# Mutating a nanobody against a Eubacteriales RNA-binding protein

Target RNA-binding protein: MCESNAYLKDGDNEVMLMESVDTIEPYENGLKLMDSFGKQMFIKAKIKNMTLLNHRIILEKLPLDNL

Starting nanobody: DVQLVESGGGLVQPGGSLRLSCAASGDVISTFFMGWYRQAPGKQRELVATIMSSGSTNYADSVKGRFTISRDNAKNTVYLQMNSLRPEDTAVYYCNALIQRSRSRYDWYWGQGTLVTVSS

The nanobody's CDR1 and CDR2 loops met the target between Asp10 and Leu17. CDR3 ran along target Gln40 through Lys44 and reached Leu8 and Lys61, while the framework covered Leu64 and Leu67. Numbering is sequential along each chain, and all mutations were in the nanobody.

Structures and changes in binding were computed, not measured. Each candidate was compared with the current lead, initially the starting nanobody.

## Met52 to Leu

Changing Met52 to Leu in CDR2 made predicted binding worse. Methionine had rested against target Asp10, Asn13, Glu14 and Val15. Branched leucine may have fitted less easily, but there was no reliable complex to inspect.

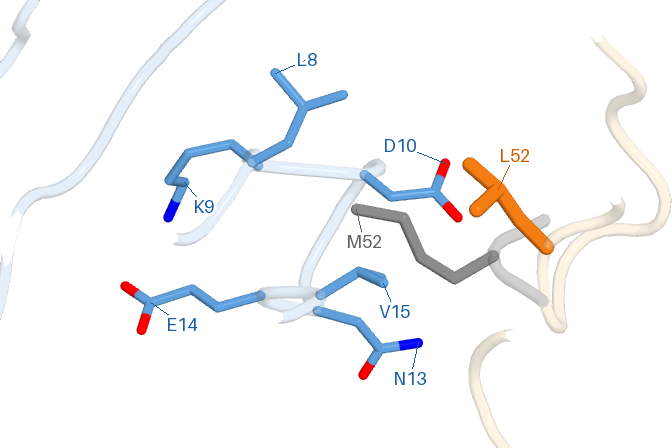
Met52 to Leu near target Asp10 and Val15, with the old side chain gray, the new orange and target residues blue. In every panel, a dashed line is a polar contact in that particular model; the discussion ignores those that don't recur across predictions.

## Met52 to Asn, Asn96 to Tyr, Trp108 to Gln

This triple mutant was predicted to bind worse. In CDR3, Asn96 had hydrogen-bonded to target Lys61, and Trp108 had lain against Leu8, Lys44 and Lys61. Losing nonpolar surface at 52 and 108 plausibly hurt, though the new contacts were uncertain.

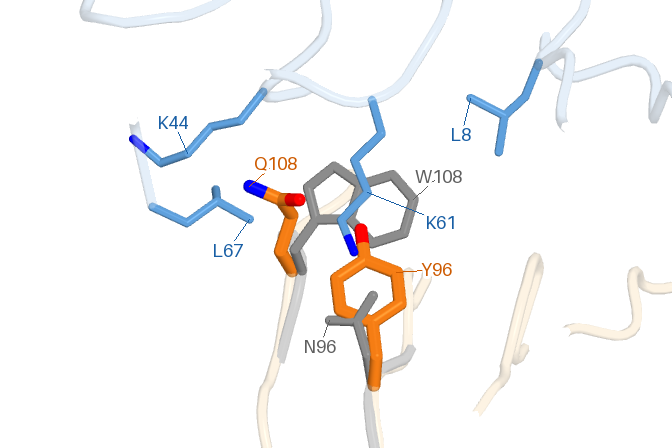
Trp108 to Gln and Asn96 to Tyr, overlaid on the earlier pose near target Lys44 and Lys61.

## Ser56 to Tyr, Arg105 to Gly

Predicted binding worsened with this pair. Ser56 in CDR2 had touched target Asn13, and Arg105 in CDR3 had leaned on Phe42. The candidate could not be placed reliably; either tyrosine's bulk or glycine's missing side chain could have been responsible.

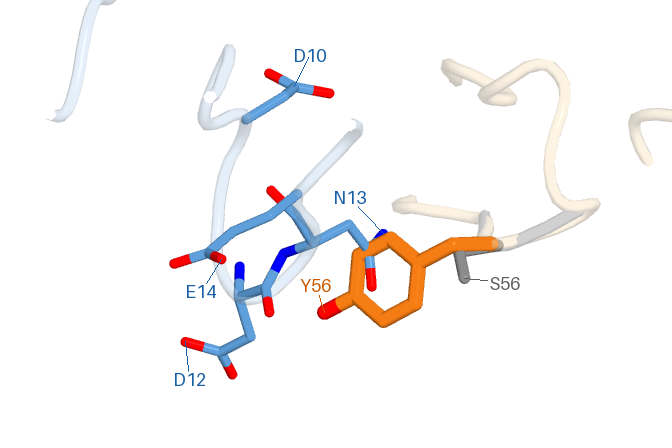
Ser56 to Tyr, overlaid on the earlier pose near target Asn13.

## Thr50 to Asp, Asn96 to Val

Together, these mutations gave worse predicted binding. Thr50 in CDR2 had hydrogen-bonded to target Asp10, and Asn96 to Lys61. No dependable pose emerged, but aspartate could repel Asp10, and valine's side chain cannot form hydrogen bonds.

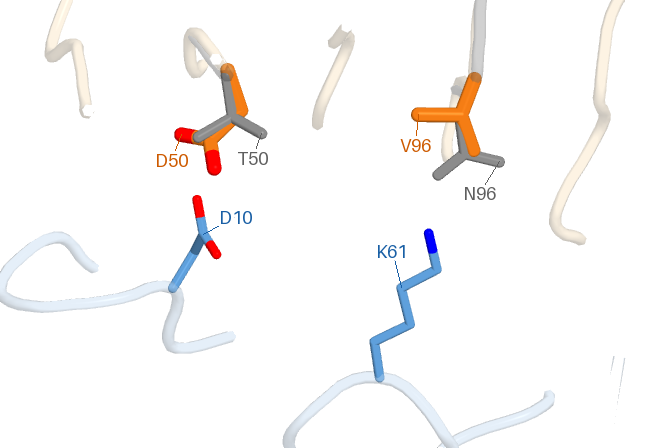
Thr50 to Asp and Asn96 to Val, overlaid on the earlier pose near target Asp10 and Lys61.

## Ser56 to Thr

With Ser56 to Thr alone, the nanobody was predicted to bind worse. Its placement was uncertain, but the cost of an added methyl group suggested little room beside target Asn13, or a loop sensitive to branching.

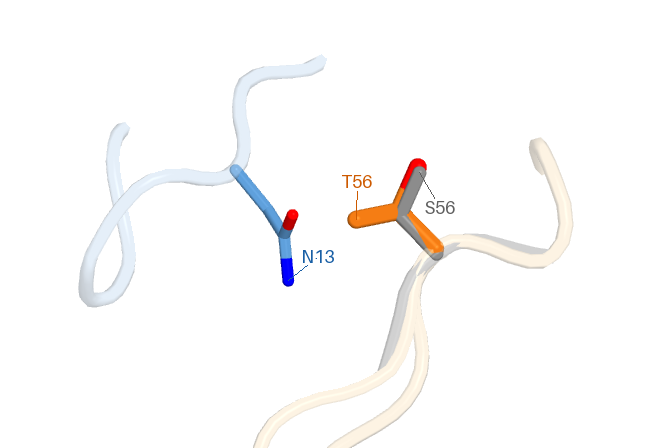
Ser56 to Thr, overlaid on the earlier pose beside target Asn13.

## Ser53 to Asn, Ser56 to Val

This CDR2 pair was expected to bind worse. Ser53 had only grazed target Val15, while Ser56 sat against Asn13. Valine branches like threonine and may have shared its problem, although the new contacts were unresolved.

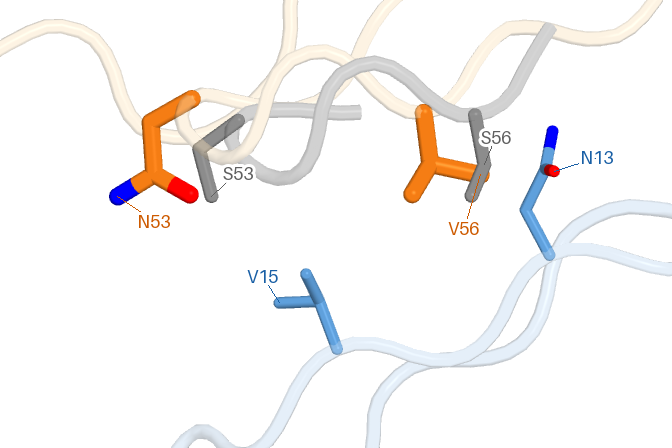
Ser56 to Val and Ser53 to Asn near target Asn13 and Val15.

## Phe33 to Leu, Tyr106 to Ser

Modelled binding was worse after these mutations. Phe33 in CDR1 had covered target Asp10, and Tyr106 in CDR3 had lain against Met41 and Ile43. Removing both rings probably sacrificed packing, though no trustworthy structure showed it.

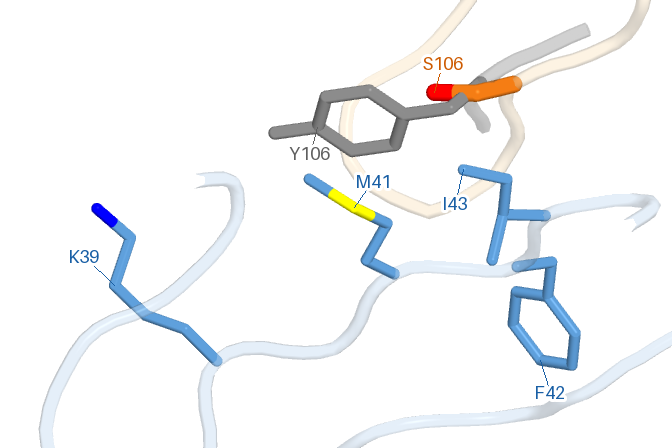
Tyr106 to Ser near target Met41 and Ile43.

## Tyr106 to Ile, Trp108 to Tyr

The candidate with both CDR3 mutations was predicted to bind worse. Tyr106 had paired backbones with target Phe42, and Trp108 had hydrogen-bonded to the Lys44 backbone. The new arrangement was unclear, but smaller side chains may have covered this stretch poorly.

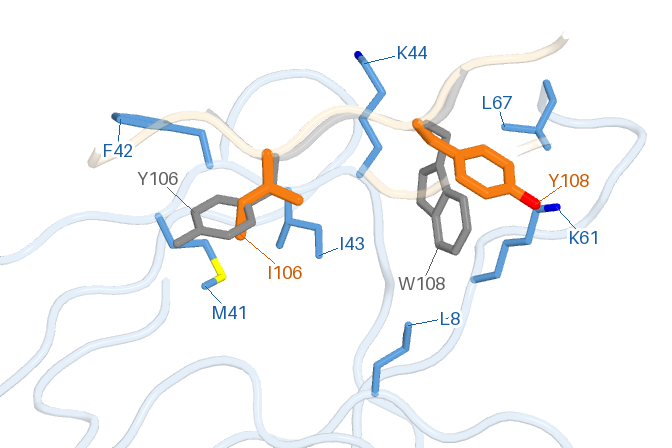
Trp108 to Tyr and Tyr106 to Ile, overlaid on the earlier pose near target Ile43 and Lys44.

## Phe33 to Thr, Thr57 to Ser, Ser104 to Thr

The prediction for this combination was worse binding. Phe33 had contacted target Asp10, while Thr57 in CDR2 and Ser104 in CDR3 had made backbone hydrogen bonds to Asn13 and Phe42, respectively. Without a credible pose, the cause remained open.

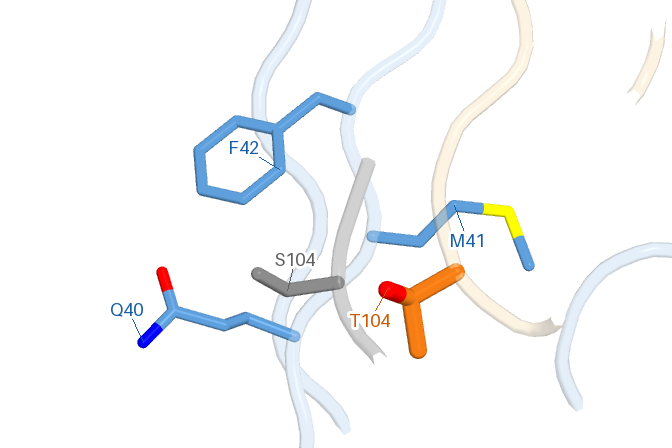
Ser104 to Thr near target Gln40 and Phe42.

## Phe33 to Tyr, Ser53 to Tyr, Ser104 to Asn

These mutations worsened computed binding. They enlarged side chains facing target Asp10, Val15 and the Gln40/Phe42 patch, respectively. Crowding was possible, but the complex was too uncertain to tell.

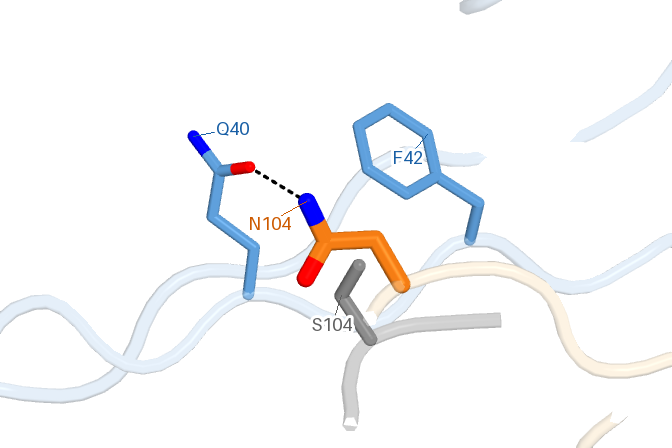
Ser104 to Asn near target Gln40 and Phe42.

## Phe32 to Val, Ser104 to Ala

This pair was predicted to bind better and became the current lead. In CDR1, Phe32 had rested on target Leu17, whereas valine only brushed Leu8, Val15 and Leu17. Ala104 kept serine's contacts with target Gln40 and Phe42, including the backbone bond. A methyl may suit that aromatic neighbour better than a hydroxyl, but the contacts did not explain the gain.

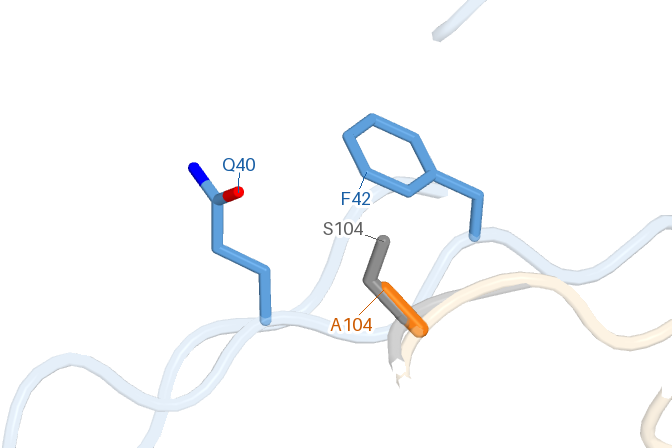
Ser104 to Ala near target Gln40 and Phe42.

## Phe33 to Tyr, Met52 to Leu, Ala104 to Gly

Predicted binding stayed about the same, so these mutations were not kept. Tyr33 added target Leu8, and Leu52 traded Leu8 for Asp10. Gly104 retained the backbone bond but lost its packing, and nanobody Arg45 lost contact with target Leu67. Gains and losses may have cancelled.

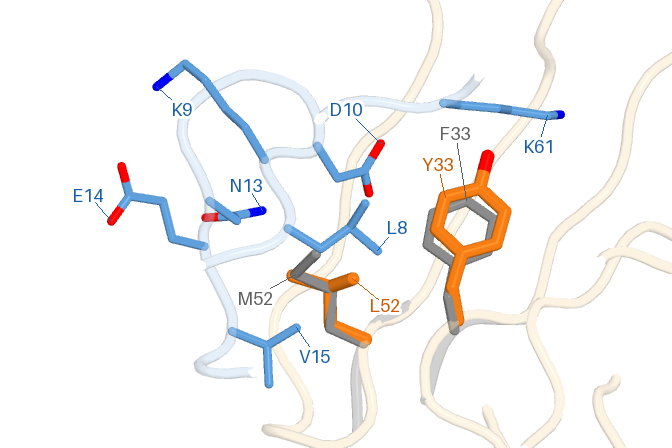
Met52 to Leu and Phe33 to Tyr near target Leu8, Asp10 and Val15.

## Val28 to Ile, Phe33 to Trp, Met52 to Leu

Better predicted binding made this candidate the current lead. Trp33 reached target Leu8 and donated a hydrogen bond to Asp10, which phenylalanine's ring cannot do. Leu52 again traded Leu8 for Asp10, and nanobody Arg45 lost target Leu67. Position 28 in CDR1 made no consistent contact before or after.

Tryptophan was a plausible contributor, though never tested alone. Leu52 had been unfavorable by itself, so its effect was either outweighed or dependent on its neighbours.

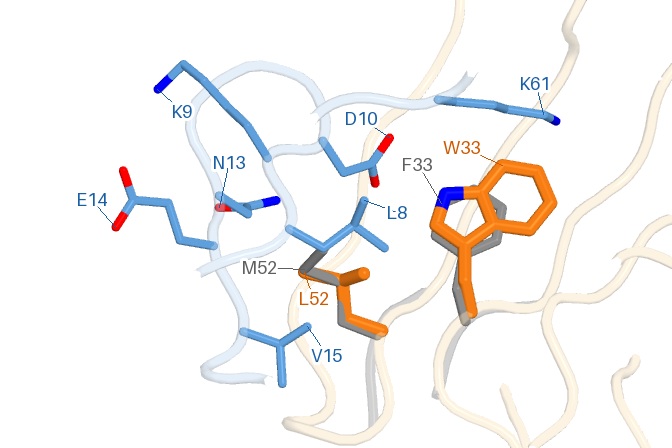
Met52 to Leu and Phe33 to Trp near target Leu8, Asp10 and Val15.

## Ser54 to Ile, Asn96 to His

Modelled binding improved, and both mutations were carried forward. Ser54 in CDR2 had lacked a steady partner, whereas isoleucine met nonpolar target Val15. His96 kept the hydrogen bond to target Lys61 and also pressed against it. The added packing may have outweighed the loss of framework Tyr37's hydrogen bond to that lysine.

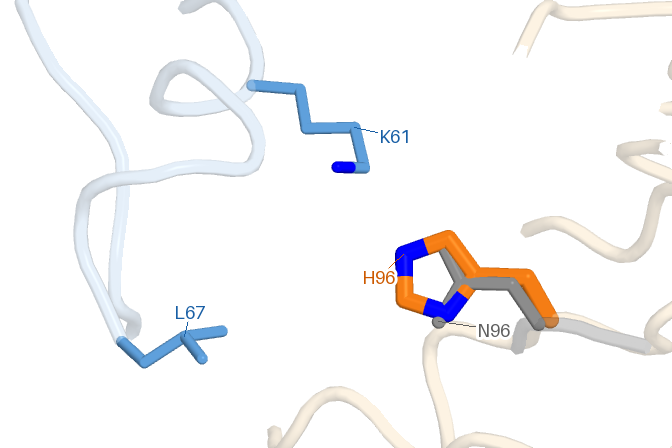
Asn96 to His near target Lys61 and Leu67.

## Thr57 to Trp, Asn58 to Ala

This CDR2 pair was predicted to bind far worse. Thr57 had made a backbone bond to target Asn13, and Asn58 had skimmed Asp10, Gly11 and Asn13. Bulky tryptophan might have displaced the loop, but no convincing pose was available.

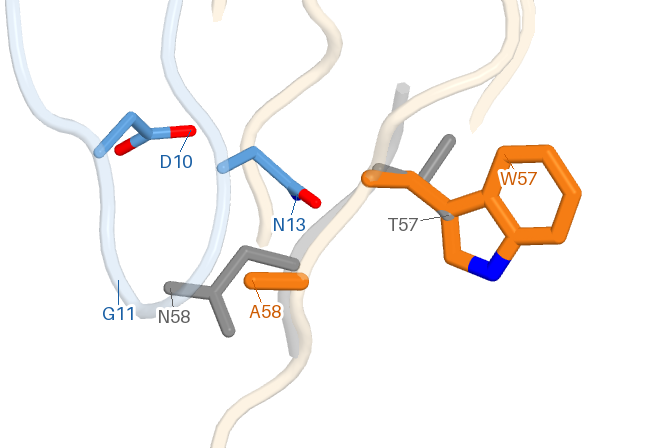
Asn58 to Ala and Thr57 to Trp, overlaid on the earlier pose near target Asp10 and Asn13.

## Thr50 to Val, Ala104 to Gly, Arg105 to Lys

Computed binding became far worse with this set. Valine lacks the hydroxyl that Thr50 offered target Asp10, and positions 104 and 105 had both contacted Phe42. Gly104 had been tolerated in another combination, casting some suspicion on Val50, but the new geometry was undetermined.

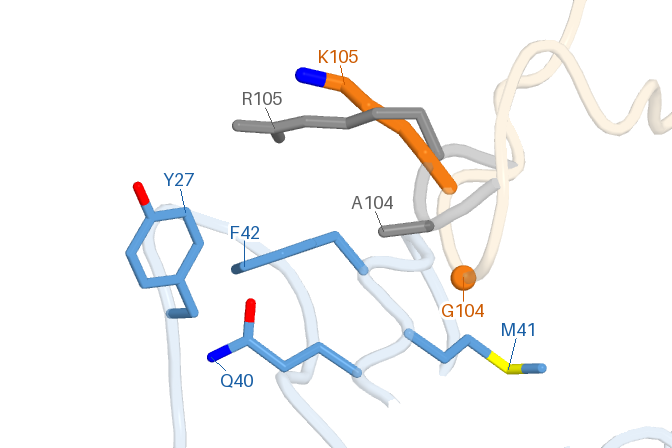
Ala104 to Gly and Arg105 to Lys, overlaid on the earlier pose near target Gln40 and Phe42.

## Trp33 to Arg, Thr57 to Ile, Ala104 to Gly

This candidate was expected to bind far worse. Arginine might have paired with target Asp10, but it replaced the ring covering Leu8 and Asp10. The other mutations faced target Asn13 and Phe42, and with placement uncertain, none could be singled out.

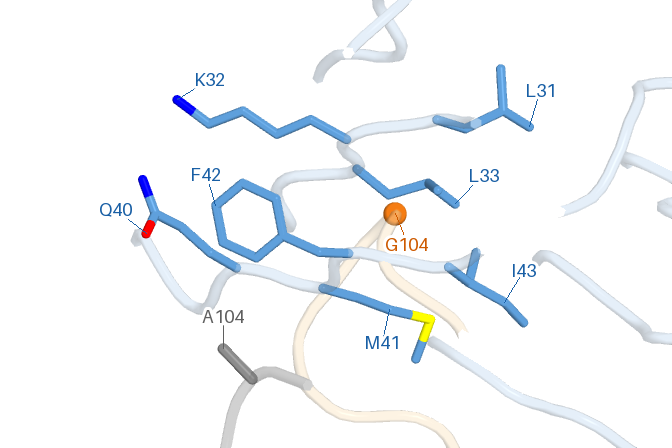
Ala104 to Gly, overlaid on the earlier pose near target Gln40 and Phe42.

## Trp33 to His, Ala104 to Asn

Far worse predicted binding followed these mutations. His33 preserved the contacts with target Leu8 and Asp10, hydrogen bond included, while Asn104 kept Phe42 but lost Gln40. Such modest changes did not explain so large a drop; ring size at 33 or polarity at 104 may have mattered.

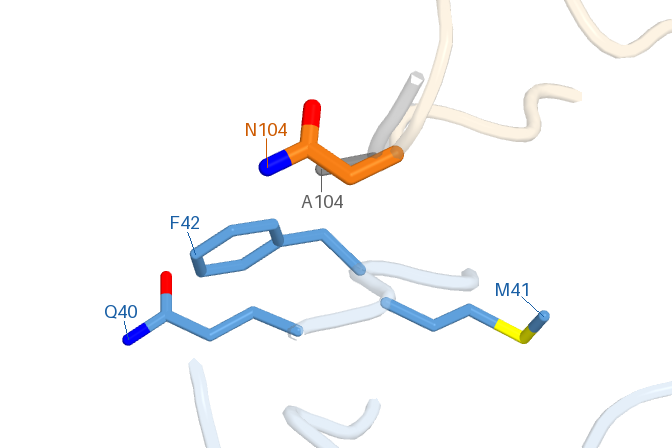
Ala104 to Asn near target Gln40 and Phe42.

## Arg105 to Leu

Arg105 to Leu gave better predicted binding and was kept. Both side chains lay against target Phe42, but leucine offers an uncharged hydrocarbon surface that probably suited the ring better. Nanobody Thr50 also gained packing against target Asp10.

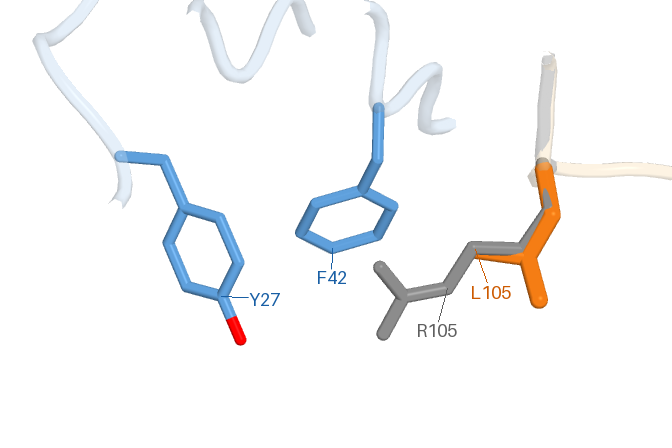
Arg105 to Leu near target Tyr27 and Phe42.

## The final design and what the predictions favor

The best design overall: DVQLVESGGGLVQPGGSLRLSCAASGDIISTVWMGWYRQAPGKQRELVATILSIGSTNYADSVKGRFTISRDNAKNTVYLQMNSLRPEDTAVYYCHALIQRSRALYDWYWGQGTLVTVSS

It carried Val28 to Ile, Phe32 to Val, Phe33 to Trp, Met52 to Leu, Ser54 to Ile, Asn96 to His, Ser104 to Ala and Arg105 to Leu. It was predicted to bind far better than the start, with moderate confidence in the modelled interface.

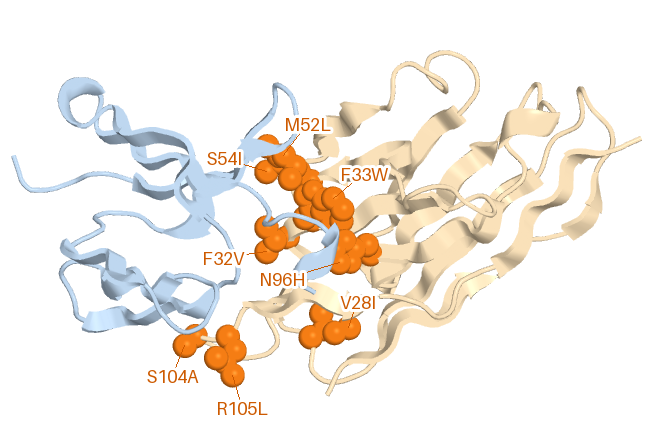
The final complex, with the target pale blue, the nanobody pale orange and mutated side chains as orange spheres.

The predictions favor a CDR3 that pairs backbones with target Phe42 and covers the surrounding surface, using small Ala104, hydrophobic Leu105 and aromatic Tyr106 and Trp108. Nanobody Leu98 adds packing at target Ile43, as does framework Trp110 at Leu64 and Leu67.

The target's charged residues appear to prefer partners that both pack and hydrogen-bond: Trp33 and Thr50 for Asp10, and His96 for Lys61. Target Val15 accepts nonpolar Leu52 and Ile54, while Asn13 suits small Ser56 and a backbone bond with Thr57.

The predictions discourage enlarging nanobody position 56, losing the hydroxyl at 50, shrinking the aromatics at 33, 106 or 108, and placing larger residues at 57 or 104. Most of these preferences rest on combined mutations, so they are less certain than the individually tested ones for Ser56 and Leu105.